A proline, set in a loop just before a short charged helix, marks the binding site on this target, the thiamine biosynthesis protein ThiS from Planctomycetota.

Target sequence: MSRMIDITVNGRPTQIDRPMPIDELLVTVEVPKNYLAVEVNEDVVPREEYGATIVAEGDRVEVVTLVGGG

Starting 92-residue minibinder: MDFRAFYRVLLKFLRRARRLLEEKGDVPKARAFLEQVITILEENEVGEDFLDALRELVEEIPEDSPSRRKEIVEQIDEFIEEVEELAEAEEQ

Structure prediction before any mutation:
Amino acid sequence: MSRMIDITVNGRPTQIDRPMPIDELLVTVEVPKNYLAVEVNEDVVPREEYGATIVAEGDRVEVVTLVGGG
Amino acid sequence: MDFRAFYRVLLKFLRRARRLLEEKGDVPKARAFLEQVITILEENEVGEDFLDALRELVEEIPEDSPSRRKEIVEQIDEFIEEVEELAEAEEQ
Repeated sequence: MSRMIDITVNGRPTQIDRPMPIDELLVTVEVPKNYLAVEVNEDVVPREEYGATIVAEGDRVEVVTLVGGG
Repeated sequence: MDFRAFYRVLLKFLRRARRLLEEKGDVPKARAFLEQVITILEENEVGEDFLDALRELVEEIPEDSPSRRKEIVEQIDEFIEEVEELAEAEEQ
């Protein structure tokens, strides 16, 4: 089995050690605390669904903020 | 000037809720998307007039009626148009 899973976060290649829900991912990667929303594969995800939405191999995650890189 | 991402996110949630109601009749999921719009507006202290109208809309969704669903979709379309106008104003 592969050691790491390859995803993209805000256009940057990112490796995680297993599929995980969005709420765990946000703790694992460095994201701005004042983010507006999260998108997975161009689909917005309501915060209510973060714990049930699994990010896995090949997924593209966008953490949207009002100010880029800020 | 940086509100373009703000309006784009609002539109994505509104459009998804609209499609969930119109195409699937998935009321619980559509409500979750509309509630996220409410949360975004509350956290950014924007759109108090939108907030009252949107809260009323979310409260009305629980009923399973085709005619009521169509009315709600039309109301979502009005919100979408208003946000689209605001987003266009930011481009000037």

All structures and binding effects were computed, and none was measured. In the starting model, the binder's first helix covered target L36, A37, V44, V64 and L66 and formed salt bridges with target E39 and D43. Its second helix lay over the proline, target P46, and the adjacent R47 and E48. Each mutant was built on and compared with the baseline, the best design up to that point.

## Mutant 1

R8Q, F13W, R16G and A32L had a strongly negative predicted effect. The edits removed the arginines paired with target E39 and D43 and enlarged the ring resting on target V44, V45 and P46. Lost charge pairing or crowding may have contributed, but no reliable pose emerged.

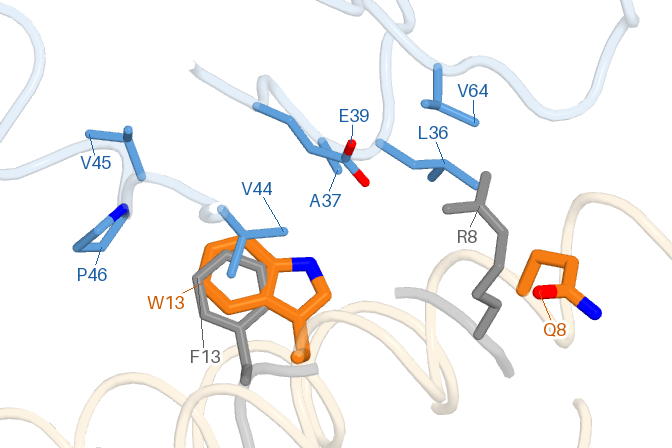
F13W and R8Q, with old side chains gray, new ones orange and target residues, including E39, V44 and P46, blue. Each close-up shows one of several predicted models, with close polar atoms joined by dashes; the text counts only contacts that most of the models share.

## Mutant 2

For V9L, K12L, F13M and I40L, the predicted effect was strongly negative. The binder could not be placed with confidence. Leucine could not replace binder K12's salt bridge to target E39, and the other edits reshaped the hydrophobic surface facing target L36, A37 and V44.

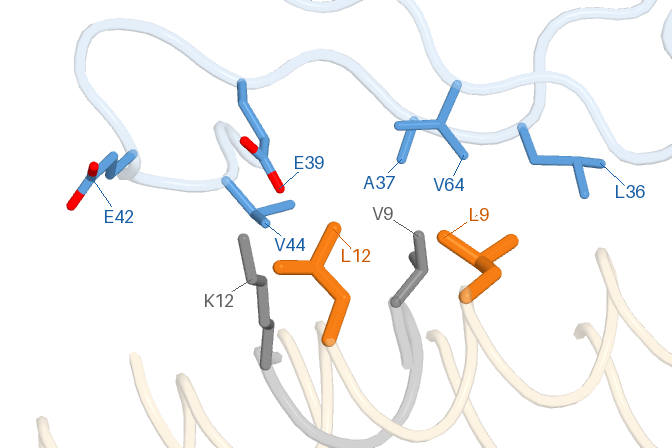
V9L and K12L beside target L36, A37, E39 and V44.

## Mutant 3

R16S with Q36N was predicted to be roughly neutral, leaving the baseline unchanged. Serine gave up the salt bridge to target D43. Asparagine kept glutamine's contacts with target P46 and the R47 backbone and added a hydrogen bond to target E48. Either the bridge was dispensable or gains elsewhere offset it.

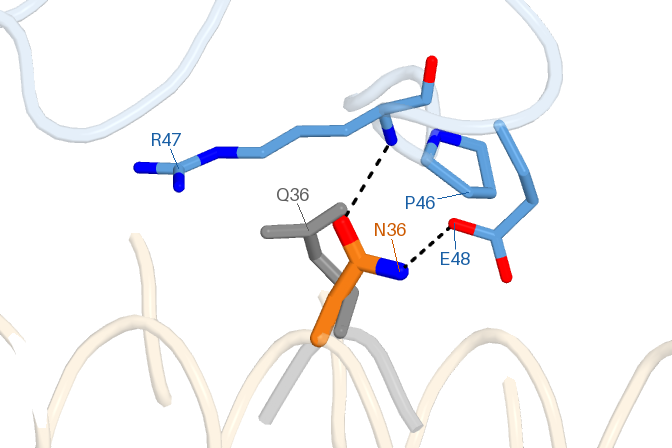
Q36N beside target P46, R47 and E48.

## Mutant 4

Pairing K12M with I40W gave a large negative predicted effect. Methionine kept a long side chain but lacked the charge that paired with target E39, while tryptophan added bulk beside target L36. The resulting pose was too uncertain to interpret.

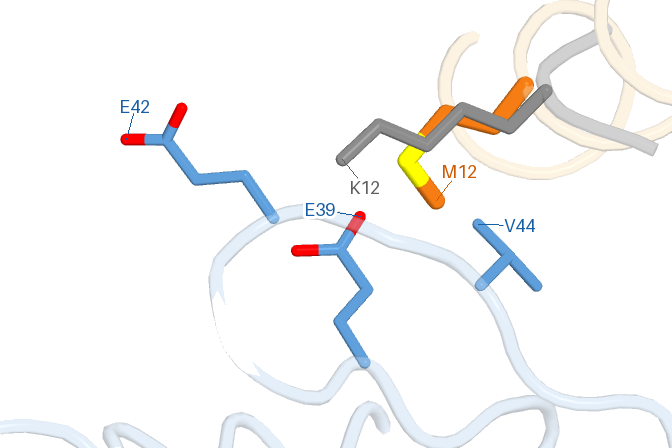
K12M near target E39, E42 and V44.

## Mutant 5

The predicted effect of F6W and A32D was negative. Binder F6 had rested against target L36 and L66, where a larger ring may fit poorly. Binder A32 had grazed target E48, which could repel an aspartate. No dependable pose was available to check either idea.

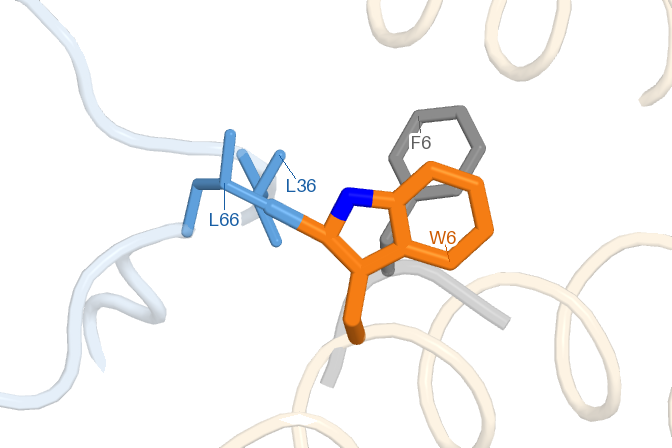
F6W with target L36 and L66.

## Mutant 6

R16Q, A32Q, F33M and Q36K were strongly negative in predicted effect. They removed the charge facing target D43 and replaced the ring and amide covering target P46. The new lysine may also have been repelled by target R47, although the binding geometry was unresolved.

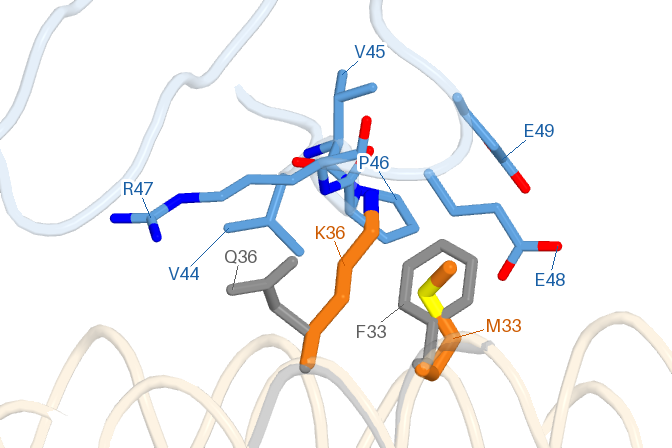
Q36K and F33M laid onto the baseline pose, near target V44, P46 and R47.

## Mutant 7

A large negative effect was predicted for A5S with K12F. Binder A5 had made little contact, whereas K12 had lain along target V44 and paired with target E39. Losing that lysine seemed the likelier cause, but the edits were not separated and the pose was unreliable.

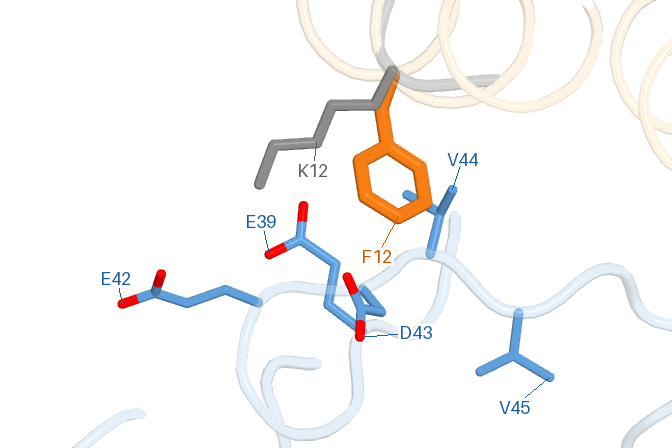
K12F superimposed on the baseline pose, near target E39, D43 and V44.

## Mutant 8

With V9I, F13E, F33H and E43V, the predicted effect was strongly negative. A carboxylate replaced the ring on target V44, V45 and P46, where burying charge is probably costly, and valine could not pair with target R47. No trustworthy pose was found.

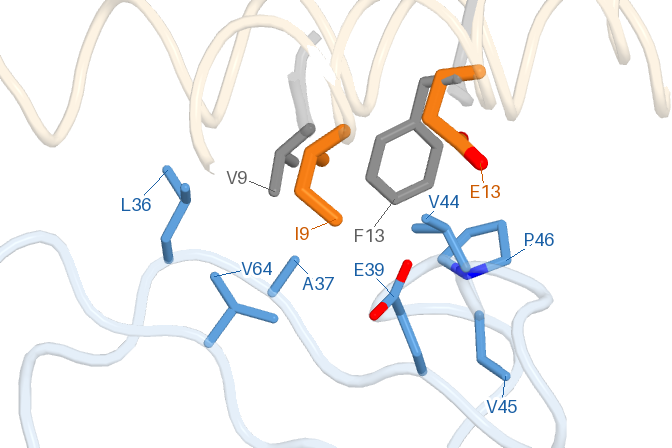
V9I and F13E among target L36, A37, V44 and P46.

## Mutant 9

Q36L and I40W produced a negative predicted effect. Tryptophan still touched target L36 and gained a hydrogen bond to its backbone. Leucine lay against target P46 and E48 but lost glutamine's hydrogen bond to the target R47 backbone, a loss that may have outweighed the gains.

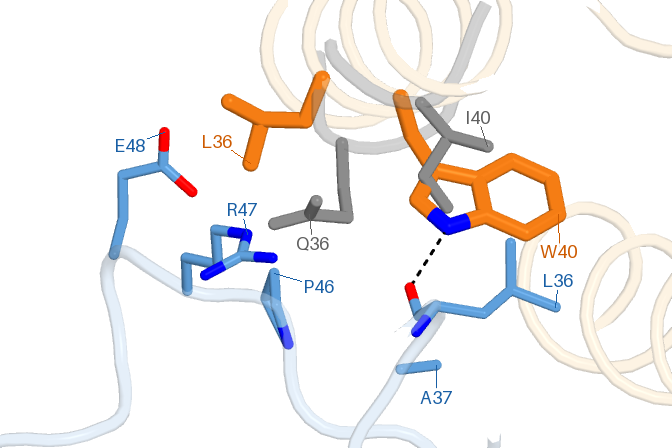
Q36L and I40W beside target L36, P46, R47 and E48.

## Mutant 10

A5K, R16K, A32K and F33H had a positive predicted effect, and all entered the baseline. Where alanines had scarcely reached the target, binder K5 now met target V64 and hydrogen-bonded to the T65 backbone, and binder K32 lay against target P46, E48 and E49. Binder K16 kept the bridge to target D43, and binder H33 held target P46 but released V44. Longer reach and positive charge near an acidic patch plausibly helped, even though binder R8 lost its bridge to target E39.

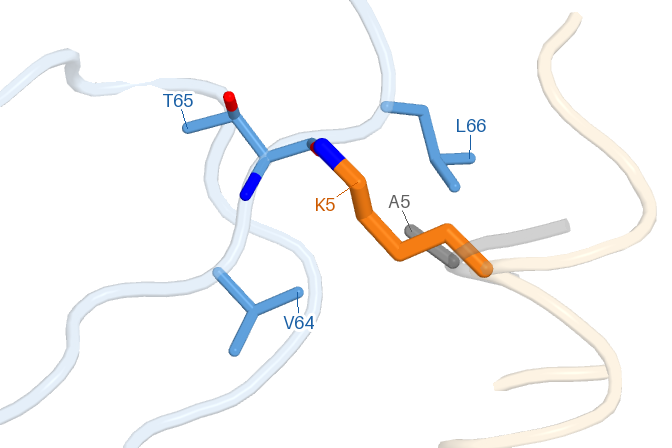
A5K beside target V64, T65 and L66.

## Mutant 11

The predicted effect of K29L and A87L was positive, and both were carried forward. Binder L29 kept the contact with target E49, which now formed a salt bridge with binder K32, perhaps because a competing lysine was gone. Binder K5 also reached target L66. Binder L87, in the fourth helix, made no lasting target contact, though an indirect contribution remained possible.

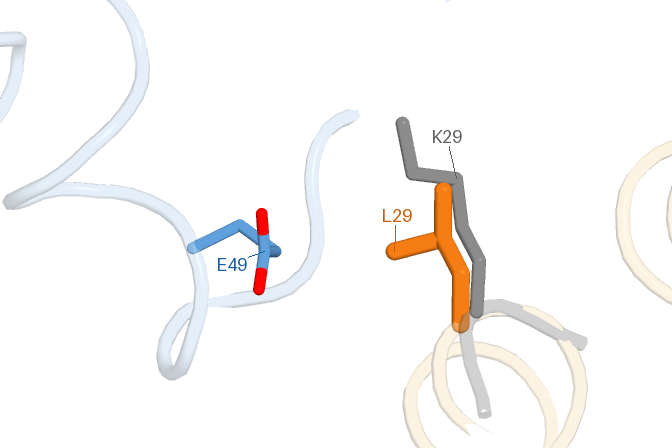
K29L next to target E49.

## Mutant 12

Together, K16R, L29M, Q36D and T39V gave a negative predicted effect. Arginine kept the bridge to target D43, and methionine stayed on target E49. Aspartate added a salt bridge to target R47, which valine also contacted. These apparent gains did not explain the result.

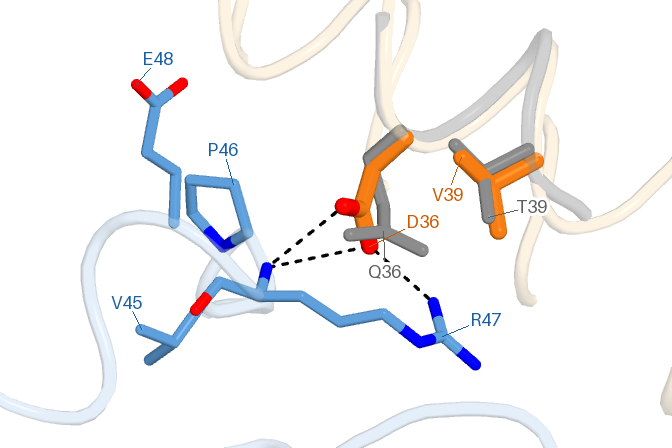
Q36D and T39V near target P46, R47 and E48.

## Mutant 13

For K5N with H33E, the effect was predicted to be negative. Asparagine preserved the contacts with target V64 and the T65 backbone but fell short of L66. Glutamate stayed on target P46, though its charge may have suited the acidic surroundings poorly.

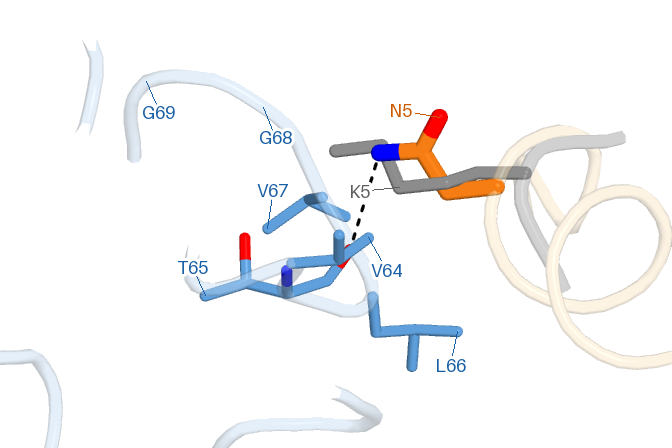
K5N alongside target V64, T65 and L66.

## Mutant 14

H33F and Q36T were negative in predicted effect. Phenylalanine regained target V44, and threonine retained glutamine's contacts, including the hydrogen bond to the target R47 backbone. Binder F13 lost touch with target P46, suggesting shifted packing, but the contacts offered no clear cause.

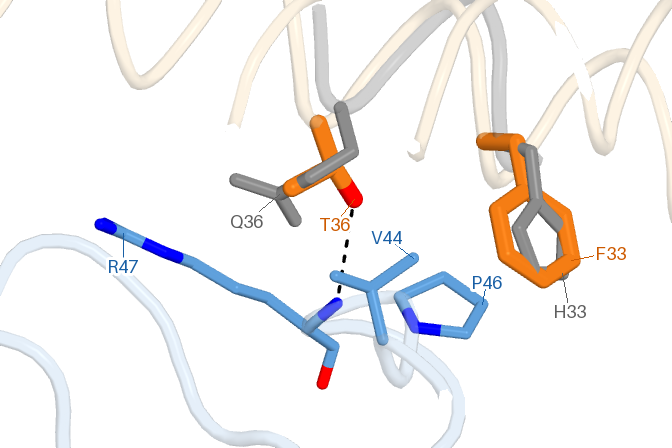
Q36T and H33F with target V44, P46 and R47.

## Mutant 15

A negative effect was predicted for K32F with E43D. Phenylalanine lay on target P46 and E48 but forfeited the salt bridge to E49, and the shorter aspartate no longer reached target R47. Both charge and length therefore seemed to matter along this target helix.

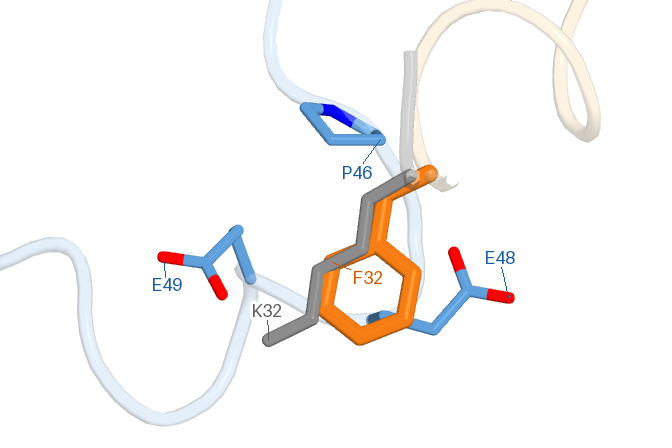
K32F against target P46, E48 and E49.

## Mutant 16

D2Q, F13W, Q36L and N44A carried a large negative predicted effect. Binder D2 and N44 had been peripheral, so suspicion fell on the larger ring over target V44 and on leucine's inability to hydrogen-bond to target R47. The pose was too doubtful to confirm this.

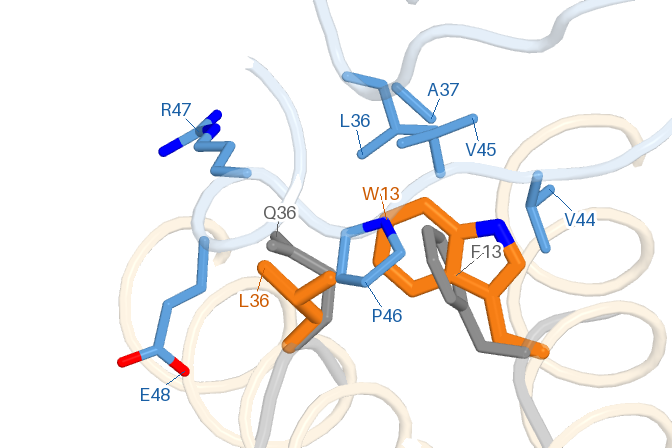
F13W and Q36L overlaid on the baseline pose, near target V44, P46 and R47.

## Mutant 17

The predicted effect of F6Y, V9L, F13V and Q36W was strongly negative. Tyrosine and leucine kept the earlier contacts, but valine touched only target V44, where phenylalanine had also covered A37, V45 and P46. Tryptophan took over part of that surface without the hydrogen bond to the target R47 backbone. Binder K5 and K32 lost their packing against target V64 and E49, respectively, suggesting a wider disturbance.

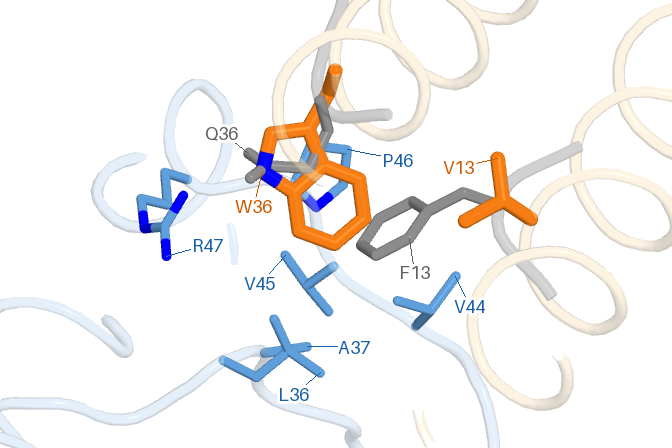
Q36W and F13V among target A37, V44, P46 and R47.

## Final design

Mutant 11 was the best design, with a strongly positive predicted effect relative to the start. It carried A5K, R16K, K29L, A32K, F33H and A87L.

Final sequence: MDFRKFYRVLLKFLRKARRLLEEKGDVPLARKHLEQVITILEENEVGEDFLDALRELVEEIPEDSPSRRKEIVEQIDEFIEEVEELLEAEEQ

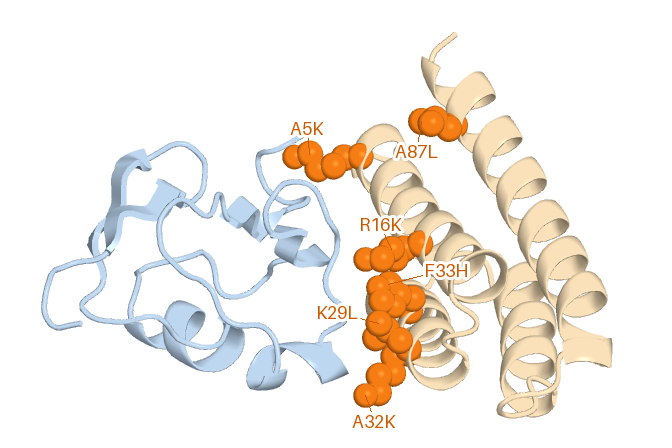
The final complex, with the target pale blue, the binder pale orange and side chains that differ from the start as orange spheres.

The predictions favored a hydrophobic center, with binder F13 over target A37 and V44 to P46, and binder F6, V9 and I40 around target L36. Beside it, binder H33 and Q36 covered target P46, the glutamine also hydrogen-bonding to the target R47 backbone. At the rim they favored long, complementary side chains: binder K12, K16 and K32 opposite target E39, D43 and E49, binder E43 opposite target R47, and binder K5 along target V64 to L66. An uncharged binder L29 sat well beside target E49.

Because edits always came in groups, the preferences at single positions remained inferences. The predictions argued against removing the charge from binder K12 or K32, replacing F13, shortening K5 or E43, putting tryptophan at binder position 6 or 40, and trading Q36 for a hydrophobic side chain.